# Fitting a nanobody to valyl-tRNA synthetase

How can one binder satisfy both the exposed backbone of a strand and a helix that mixes charged and hydrophobic side chains? That was the problem posed by this site on a bacterial valyl-tRNA synthetase, whose sequence here may represent a single domain. All structures and binding outcomes described were computed, not measured.

Target: MDVTPLVPSGAQIIQAYADGTFRISGTVHDGAVIVFPDQTVNWTVSTDMGVDDFAPLLARASELDVVLLGLGAGVANPPFELRRALKDRGLAVDFMDTGAACRTYNVLMAEGRRVAAALLPV

Starting nanobody: EVQLVESGGGLVQAGGSLRLSCAASGRIVSIDVMGWFRQAPGKERTFVARIYWDSGSTYYADSVKGRFTISRDNAKNTVYLQMNSLKPEDTAIYYCAALVQYSPSEFKWYWGQGTQVTVSS

Predicted complex (target, then binder):
């Protein structure tokens, strides 16, 4: 039985964030991203963030227990109305700064939880 | 480079206790969280417990709540798992893991080699 590596093959693990980019499982992504357990996609997100921006996550909502929303360098005005609207559509979202979201995503992934992260760059 | 070294595994009778230790060393800017996972023969690795380094907040798998206690010694970069009331189903290889910031913008999970815990009936 192979005991190393202990993380499943193909799992998306966030390795770094800096200068408007993310390094995720060896691949560098420019700009905002959505990180699913099995793939990372570019995130086209409007400046006036709304429910429609979460369409890729909503399409997979039944596969996810929680979505971490990384709001950049800090969380000055948490979008509580957006959280309620997404919850009504089956998507549980926690707000935090992008760094915290990256680290929390990695923790929950290591535990085998069904998590995704929607990340604004810093 | 970060290394995790586990110790404290062994053979114990059901109802007994063991204390596992795991020391982190190498190039470490900060530790975010350390924890324990286990893998029984022929099974997938499962979460046991984690402790957040700064806050000391702890989280446990339901199967070990009330029997296992995770703790840390920040000065030694060491995490402990006190395992009480051990049962045969606790038999597994126990792995230490740490989410470590090893440079200002970079972080990674590091894993130990594992230590065998065998609980005889």
């Amino acid at each position: 039985m192979d005991v190393t590596p202990l993380v499943p093959s193909g799992a998306q693990i966030i390795q770094a964030y800096a200068d408007g980019t993310f390094r995720i499982s060896g691949t560098v992504h420019d700009g905002a991203v959505i990180v699913f357990p099995d793939q990372t996609v570019n995130w086209t997100v409007s400046t006036d963030m709304g429910v429609d921006d979460f369409a890729p996550l909503l399409a997979r909502a039944s596969e996810l227990d929680v979505v971490l929303l990384g709001l950049g360098a800090g969380v000055a005005n948490p979008p509580f109305e957006l959280r309620r609207a997404l919850k009504d559509r089956g998507l549980a979202v926690d707000f935090m700064d992008t760094g915290a979201a990256c680290r929390t995503y990695n923790v929950l992934m290591a535990e085998g939880r069904r998590v995704a992260a929607a990340l604004l760059p810093v | 480079e970060v290394q995790l070294v586990e110790s404290g595994g062994g053979l114990v009778q059901a109802g007994g206790s063991l204390r596992l230790s795991c020391a982190a060393s190498g190039r470490i800017v900060s530790i975010d969280v350390m924890g324990w996972f286990r893998q029984a023969p022929g099974k997938e690795r499962t979460f046991v417990a984690r402790i957040y380094w700064d806050s000391g907040s702890t989280y446990y798998a339901d199967s070990v709540k009330g029997r296992f206690t995770i703790s840390r010694d920040n000065a030694k970069n060491t995490v402990y798992l006190q395992m009480n009331s051990l049962k045969p189903e606790d038999t597994a290889i126990y792995y230490c893991a740490a989410l470590v910031q090893y440079s200002p913008s970079e972080f990674k999970w590091y894993w130990g080699q594992g230590t065998q815990v065998t609980v005889s009936s």

Residues were numbered sequentially along each chain, without an antibody numbering scheme. The nanobody's CDR3 loop paired with the target strand at Gln15 and Tyr17, while its Asp32 and Arg50 formed salt bridges with Arg103 and Glu111, respectively, on the target helix. Each variant was made from, and compared with, the working design, meaning the best one so far.

## The strand edge

We begin with Ser105→Asp in CDR3, where the serine made a backbone hydrogen bond with target Tyr17. The calculation strongly disfavored this variant. No reliable binding pose emerged, so we can only guess that a carboxylate, which is costly to strip of water, was unwelcome against the strand.

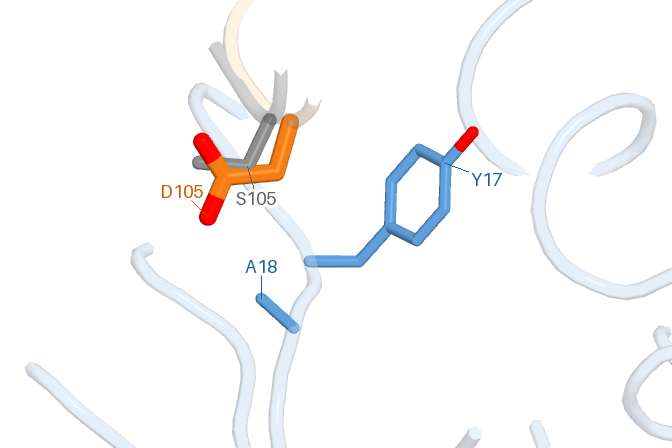
Ser105→Asp, with the old side chain in gray, the new one in orange, and target Tyr17 and Ala18 in blue. Here and below, any dashes link polar atoms that lie close in one sampled model; the discussion ignores those that don't recur across predictions.

Ser105→Thr altered the same partner of target Tyr17. It ranked higher and became the working design. Threonine kept the backbone bond and rested against target Tyr17 and Ala18, while framework Phe37 gained contact with target Glu111. The added methyl group may have improved the fit in this version of the loop.

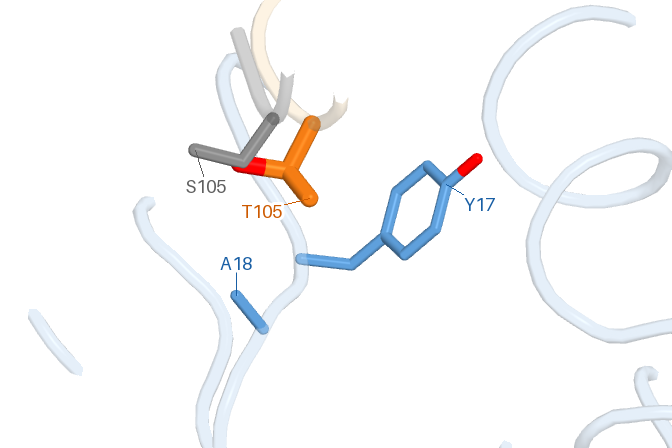
Ser105→Thr beside target Tyr17 and Ala18.

## Between strand and helix

Next, Thr105→Leu was paired with Phe107→Leu. The threonine lay along the strand, whereas the phenylalanine spanned the site, touching target Ile14, Gln15 and Tyr17 on one side and Cys102, Arg103 and Asn106 on the other. The pair underperformed in silico. The model could not place it confidently, and either leucine might have been responsible.

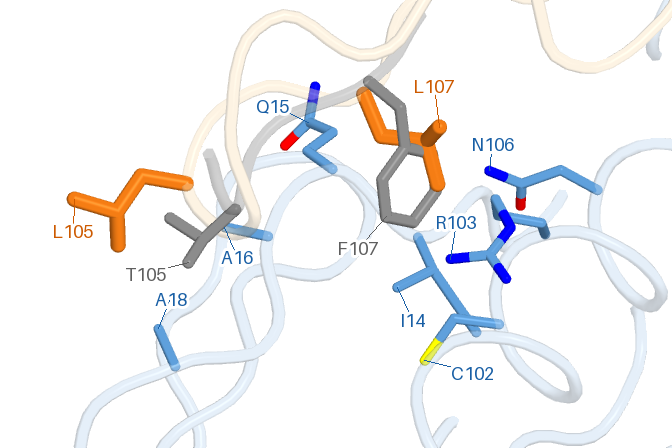
Thr105→Leu and Phe107→Leu among target residues including Gln15, Ala18 and Cys102.

Phe107→Trp enlarged the ring lying between target Tyr17 and Cys102. By the model, this variant was far less likely to bind. It yielded no dependable pose, perhaps because the indole was too large for the space.

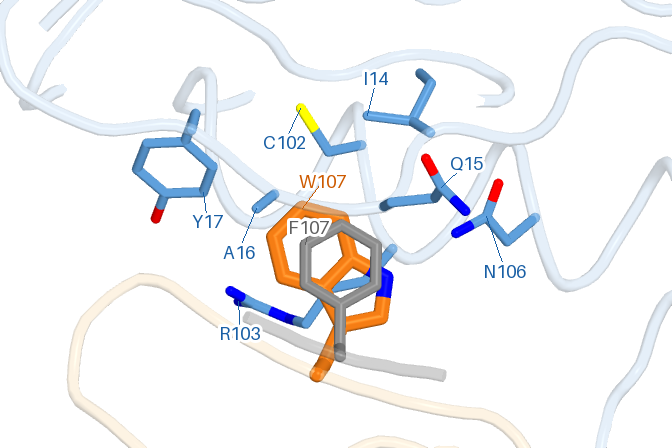
Phe107→Trp near target Ile14, Tyr17, Cys102 and Arg103.

Phe107→Leu was then combined with Trp109→Leu. Beside the phenylalanine's contacts with strand and helix, the tryptophan touched target Asn106, Val107 and Ala110 and hydrogen-bonded to the Asn106 backbone. This variant ranked far lower. With no trustworthy structure to inspect, too great a loss of packing was only a plausible explanation.

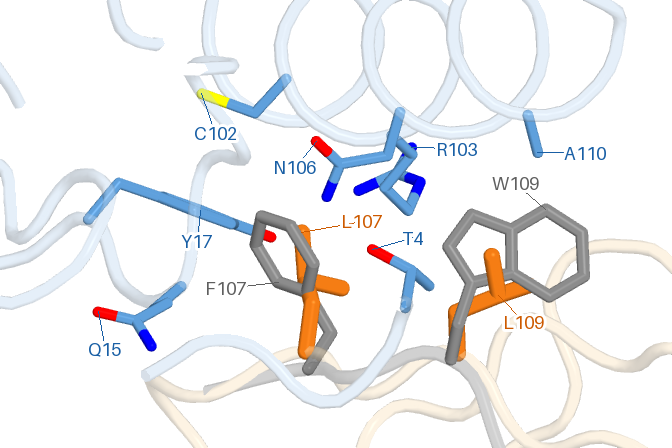
Phe107→Leu and Trp109→Leu with target Tyr17, Cys102, Asn106 and Ala110.

## Around the target's Arg103

Gln101→Leu changed a CDR3 residue that had no consistent contact with the target. The modelled interaction got stronger, and the mutation was kept. Leu101 lay against target Arg103, and binder Thr105 gained a hydrogen bond to the target Tyr17 backbone, although binder Phe37 left target Glu111. Arginine carries its charge on a hydrocarbon stem, which probably offered leucine a useful surface.

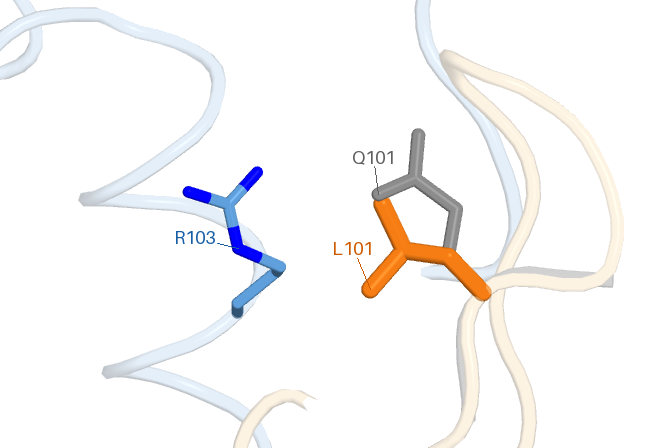
Gln101→Leu beside target Arg103.

Now consider Asp32→Glu, Phe107→Gln and Trp109→Leu together. The CDR1 aspartate paired with target Arg103, the phenylalanine bridged strand and helix, and the tryptophan covered target Val107 and Ala110. The combination was disfavored by the calculation. Glu32 preserved the salt bridge, Gln107 hydrogen-bonded to the backbone of target Ile14 and Cys102, and Leu109 only grazed the helix. Those new bonds may not have repaid the cost of burying an amide, but no single mutation could be blamed.

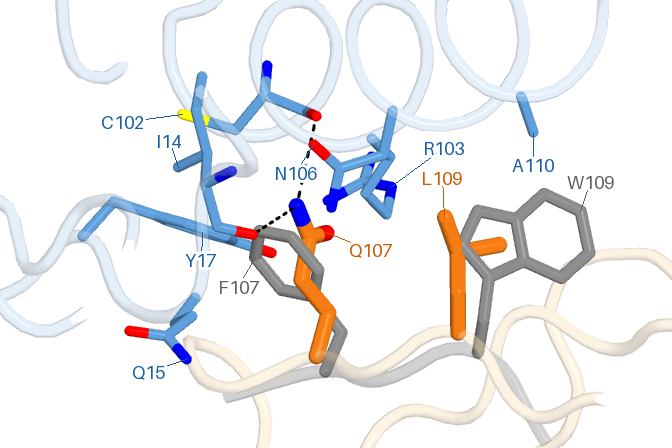
Phe107→Gln and Trp109→Leu amid target Ile14, Cys102, Asn106 and Ala110.

Phe107→Met with Trp109→Leu again replaced the bridging ring and the indole on the helix. This pair outperformed the working design in silico and took its place. Met107 retained the backbone bond to target Gln15 and fitted against Gln15, Tyr17, Cys102 and Arg103, while Leu109 touched target Ala110. Among other rearrangements, binder Pro104 gained a backbone hydrogen bond to target Tyr17 as Thr105 lost its extra one.

Trp109→Leu had also appeared in lower-ranking variants, which suggested that flexible, nonpolar methionine suited position 107 better than leucine or glutamine. Those variants differed elsewhere too, so the credit stayed with the pair.

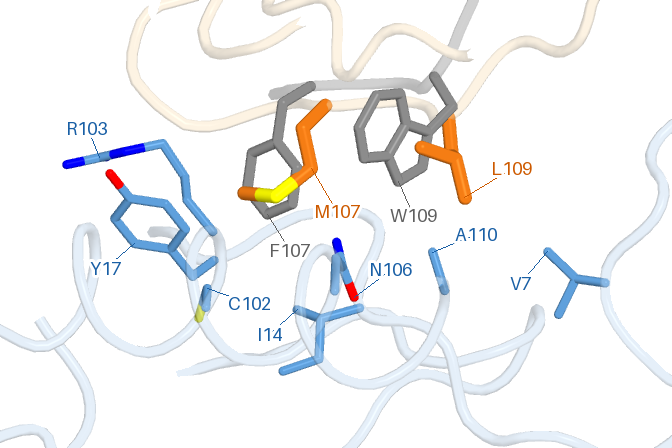
Phe107→Met and Trp109→Leu with target Tyr17, Cys102, Arg103 and Ala110.

## The strand face and its surroundings

Glu106→Tyr replaced the binder's salt-bridge partner for target Arg23. The variant ranked lower. Tyrosine leaned on target Gln15 and Ala16, the bridge disappeared, and binder Arg50 lost its packing against target Glu111. It was tempting to blame the missing charge, but the bulky ring may instead have disturbed the nanobody's seating.

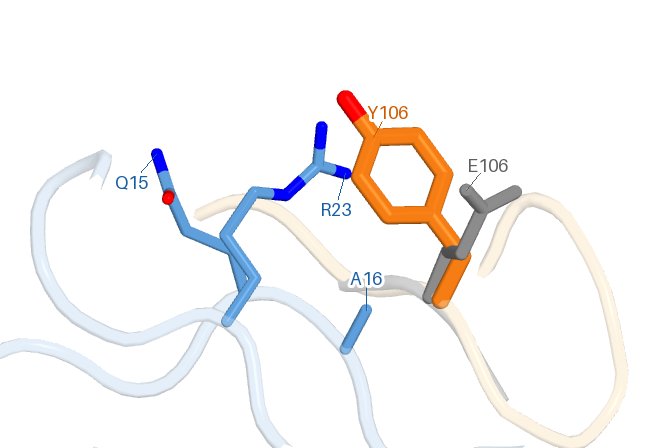
Glu106→Tyr near target Gln15, Ala16 and Arg23.

Ile28→Thr, Ser55→Gly and Tyr102→Leu changed one residue in each CDR, none in regular contact with the target. The calculation favored the trio, and all three were carried forward. The new residues made no lasting contacts either, but the pose shifted: binder Glu106 regained target Ala16, and framework Arg45 and Tyr95 left target Leu6. Direct contacts did not explain the gain, which may have come from altered loop shapes.

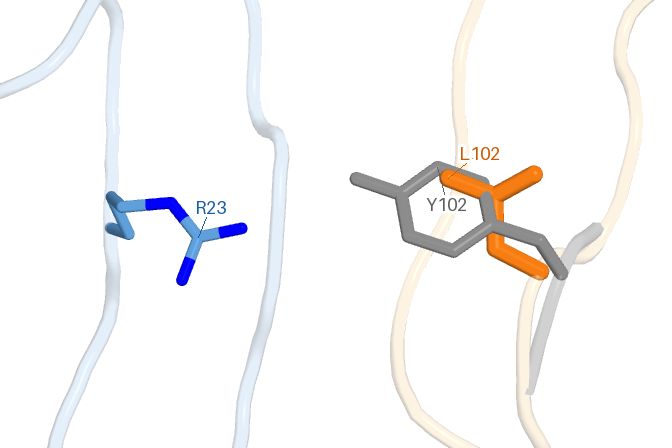
Tyr102→Leu shown with target Arg23.

With Thr105→Ile we return to the binder residue lying against target Tyr17 and Ala18. The modelled interaction got weaker. Isoleucine kept both contacts and the backbone bond, leaving the cause unclear; a small side chain with a hydroxyl may simply have suited this edge better.

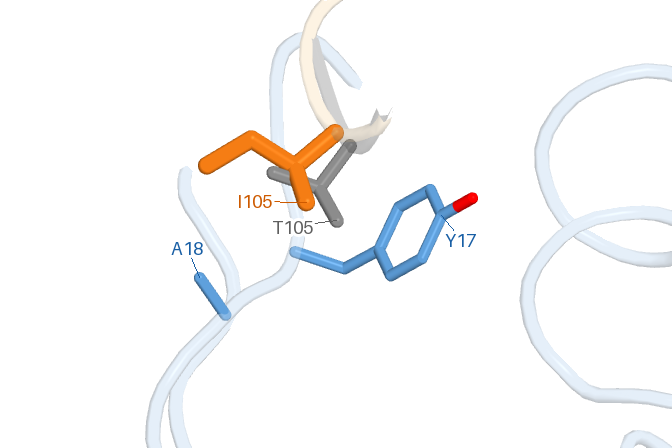
Thr105→Ile next to target Tyr17 and Ala18.

Glu106→Ser shortened the side chain that touched target Ala16 and paired with Arg23. The ranking was essentially unchanged, and the working design kept glutamate. Serine still reached Ala16 but made no salt bridge. The bridge therefore looked dispensable, making bulk the likelier trouble with tyrosine.

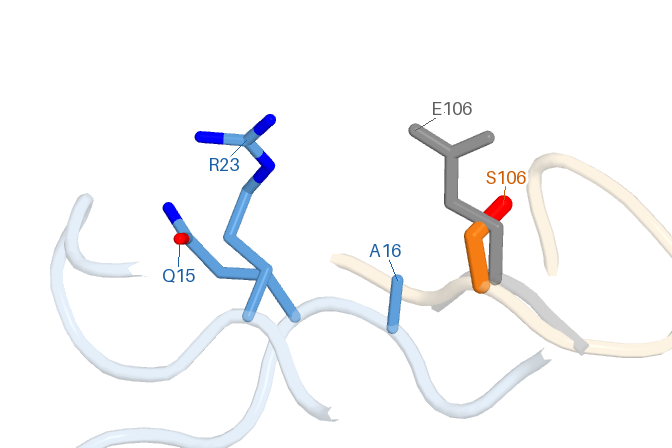
Glu106→Ser with target Gln15, Ala16 and Arg23.

Thr105→Ser restored the original residue where threonine met target Tyr17 and Ala18. By the model, binding was about equally likely, and threonine stayed. Serine held the backbone bond and packing with Tyr17 but lost Ala18. Threonine's earlier advantage apparently depended on its surroundings, which had since changed.

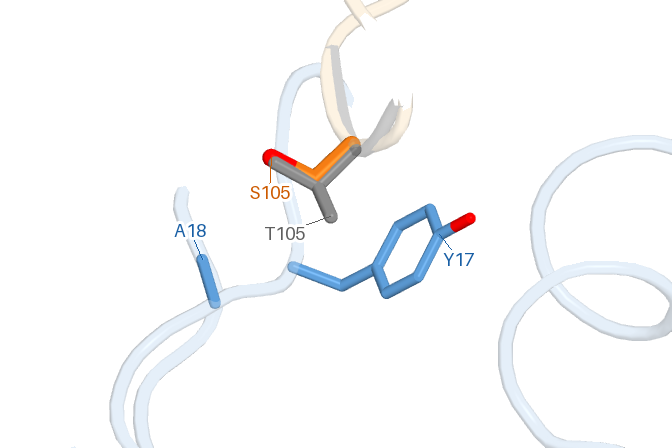
Thr105→Ser alongside target Tyr17 and Ala18.

## Along the helix

Val33→Leu, Tyr52→Arg and Leu109→Val altered light contacts: binder Val33 and Tyr52 brushed target Val107, and Leu109 skimmed target Ala110. The variant underperformed by a wide margin in silico. No convincing pose was found. Added bulk or charge near Val107 might have interfered, though the three effects could not be separated.

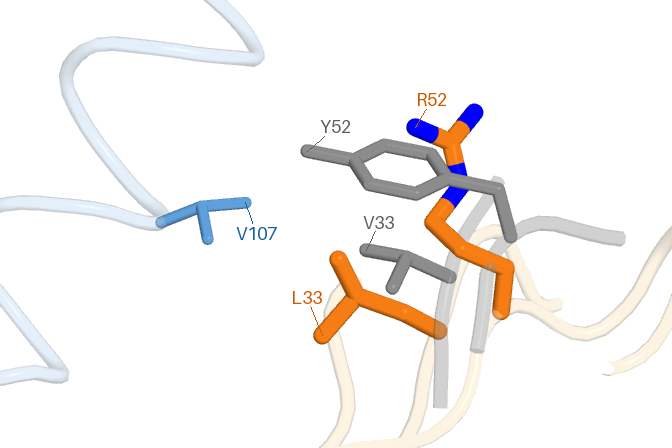
Val33→Leu and Tyr52→Arg around target Val107.

Met107→Glu changed the binder side chain nestled against target Tyr17, Cys102 and Arg103. It was heavily disfavored by the calculation. Glutamate hydrogen-bonded to target Tyr17 and Asn106 but gave up packing with Tyr17 and Cys102, and binder Asp32 lost its salt bridge to Arg103. Burying a charge here probably cost more than the new bonds returned.

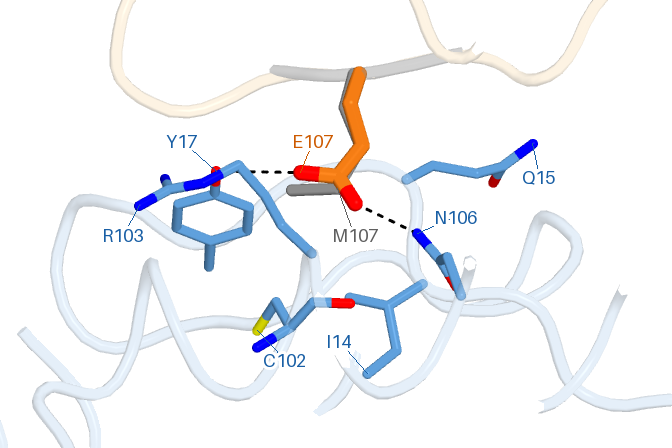
Met107→Glu among target Tyr17, Cys102, Arg103 and Asn106.

Val33→Glu replaced the CDR1 residue that just reached target Val107. The modelled interaction became much weaker. Glutamate made fuller contact with Val107, and framework Arg45 gained hydrogen bonds to the target backbone, but binder Thr105 slipped off target Ala18. The likely penalty was a carboxylate held against a hydrophobic side chain.

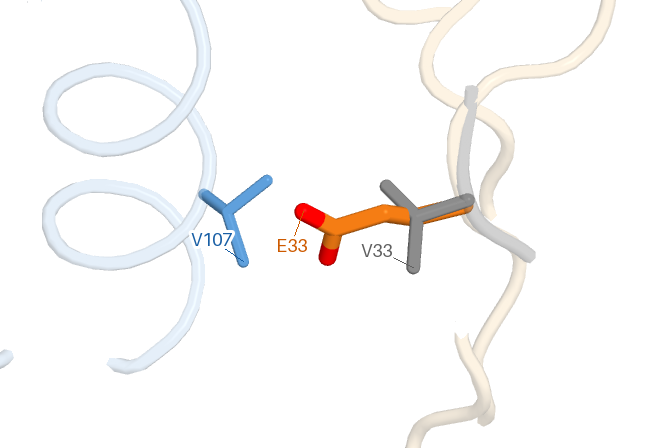
Val33→Glu beside target Val107.

## The interface as a whole

The best design overall carried Ile28→Thr, Ser55→Gly, Gln101→Leu, Tyr102→Leu, Ser105→Thr, Phe107→Met and Trp109→Leu. It ranked far above the starting nanobody, and its interface was predicted with confidence.

Final nanobody: EVQLVESGGGLVQAGGSLRLSCAASGRTVSIDVMGWFRQAPGKERTFVARIYWDGGSTYYADSVKGRFTISRDNAKNTVYLQMNSLKPEDTAIYYCAALVLLSPTEMKLYWGQGTQVTVSS

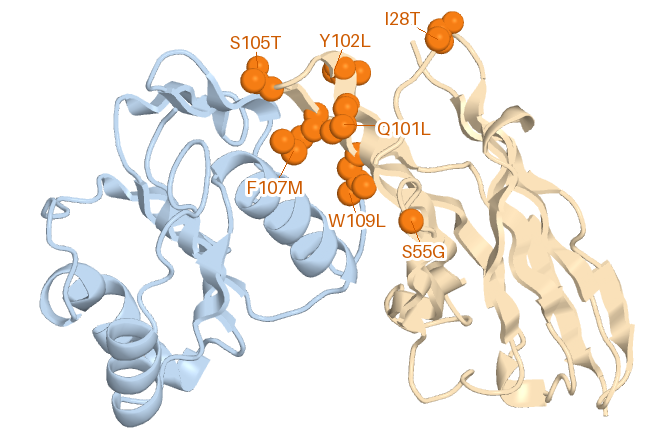
The whole final complex, with the target in pale blue, the binder in pale orange, and side chains that differ from the start as orange spheres.

So what did this target want? The predictions favored a CDR3 whose backbone bonded to target Gln15 and Tyr17, with a small threonine or serine at binder position 105. Between strand and helix, they favored a well-fitting nonpolar residue at position 107: phenylalanine served, and methionine ranked higher when paired with Leu109. Position 106 accepted glutamate or serine.

On the helix, the favored design met charges with both an opposite charge and nonpolar packing. Binder Asp32, Leu99 and Leu101 surrounded target Arg103, while binder Arg50, Phe37 and Phe47 engaged target Glu111, although of these only Leu101 was tested alone. The predictions argued against acidic residues at binder positions 33, 105 and 107, and against extra bulk in the form of isoleucine at 105, tyrosine at 106 or tryptophan at 107.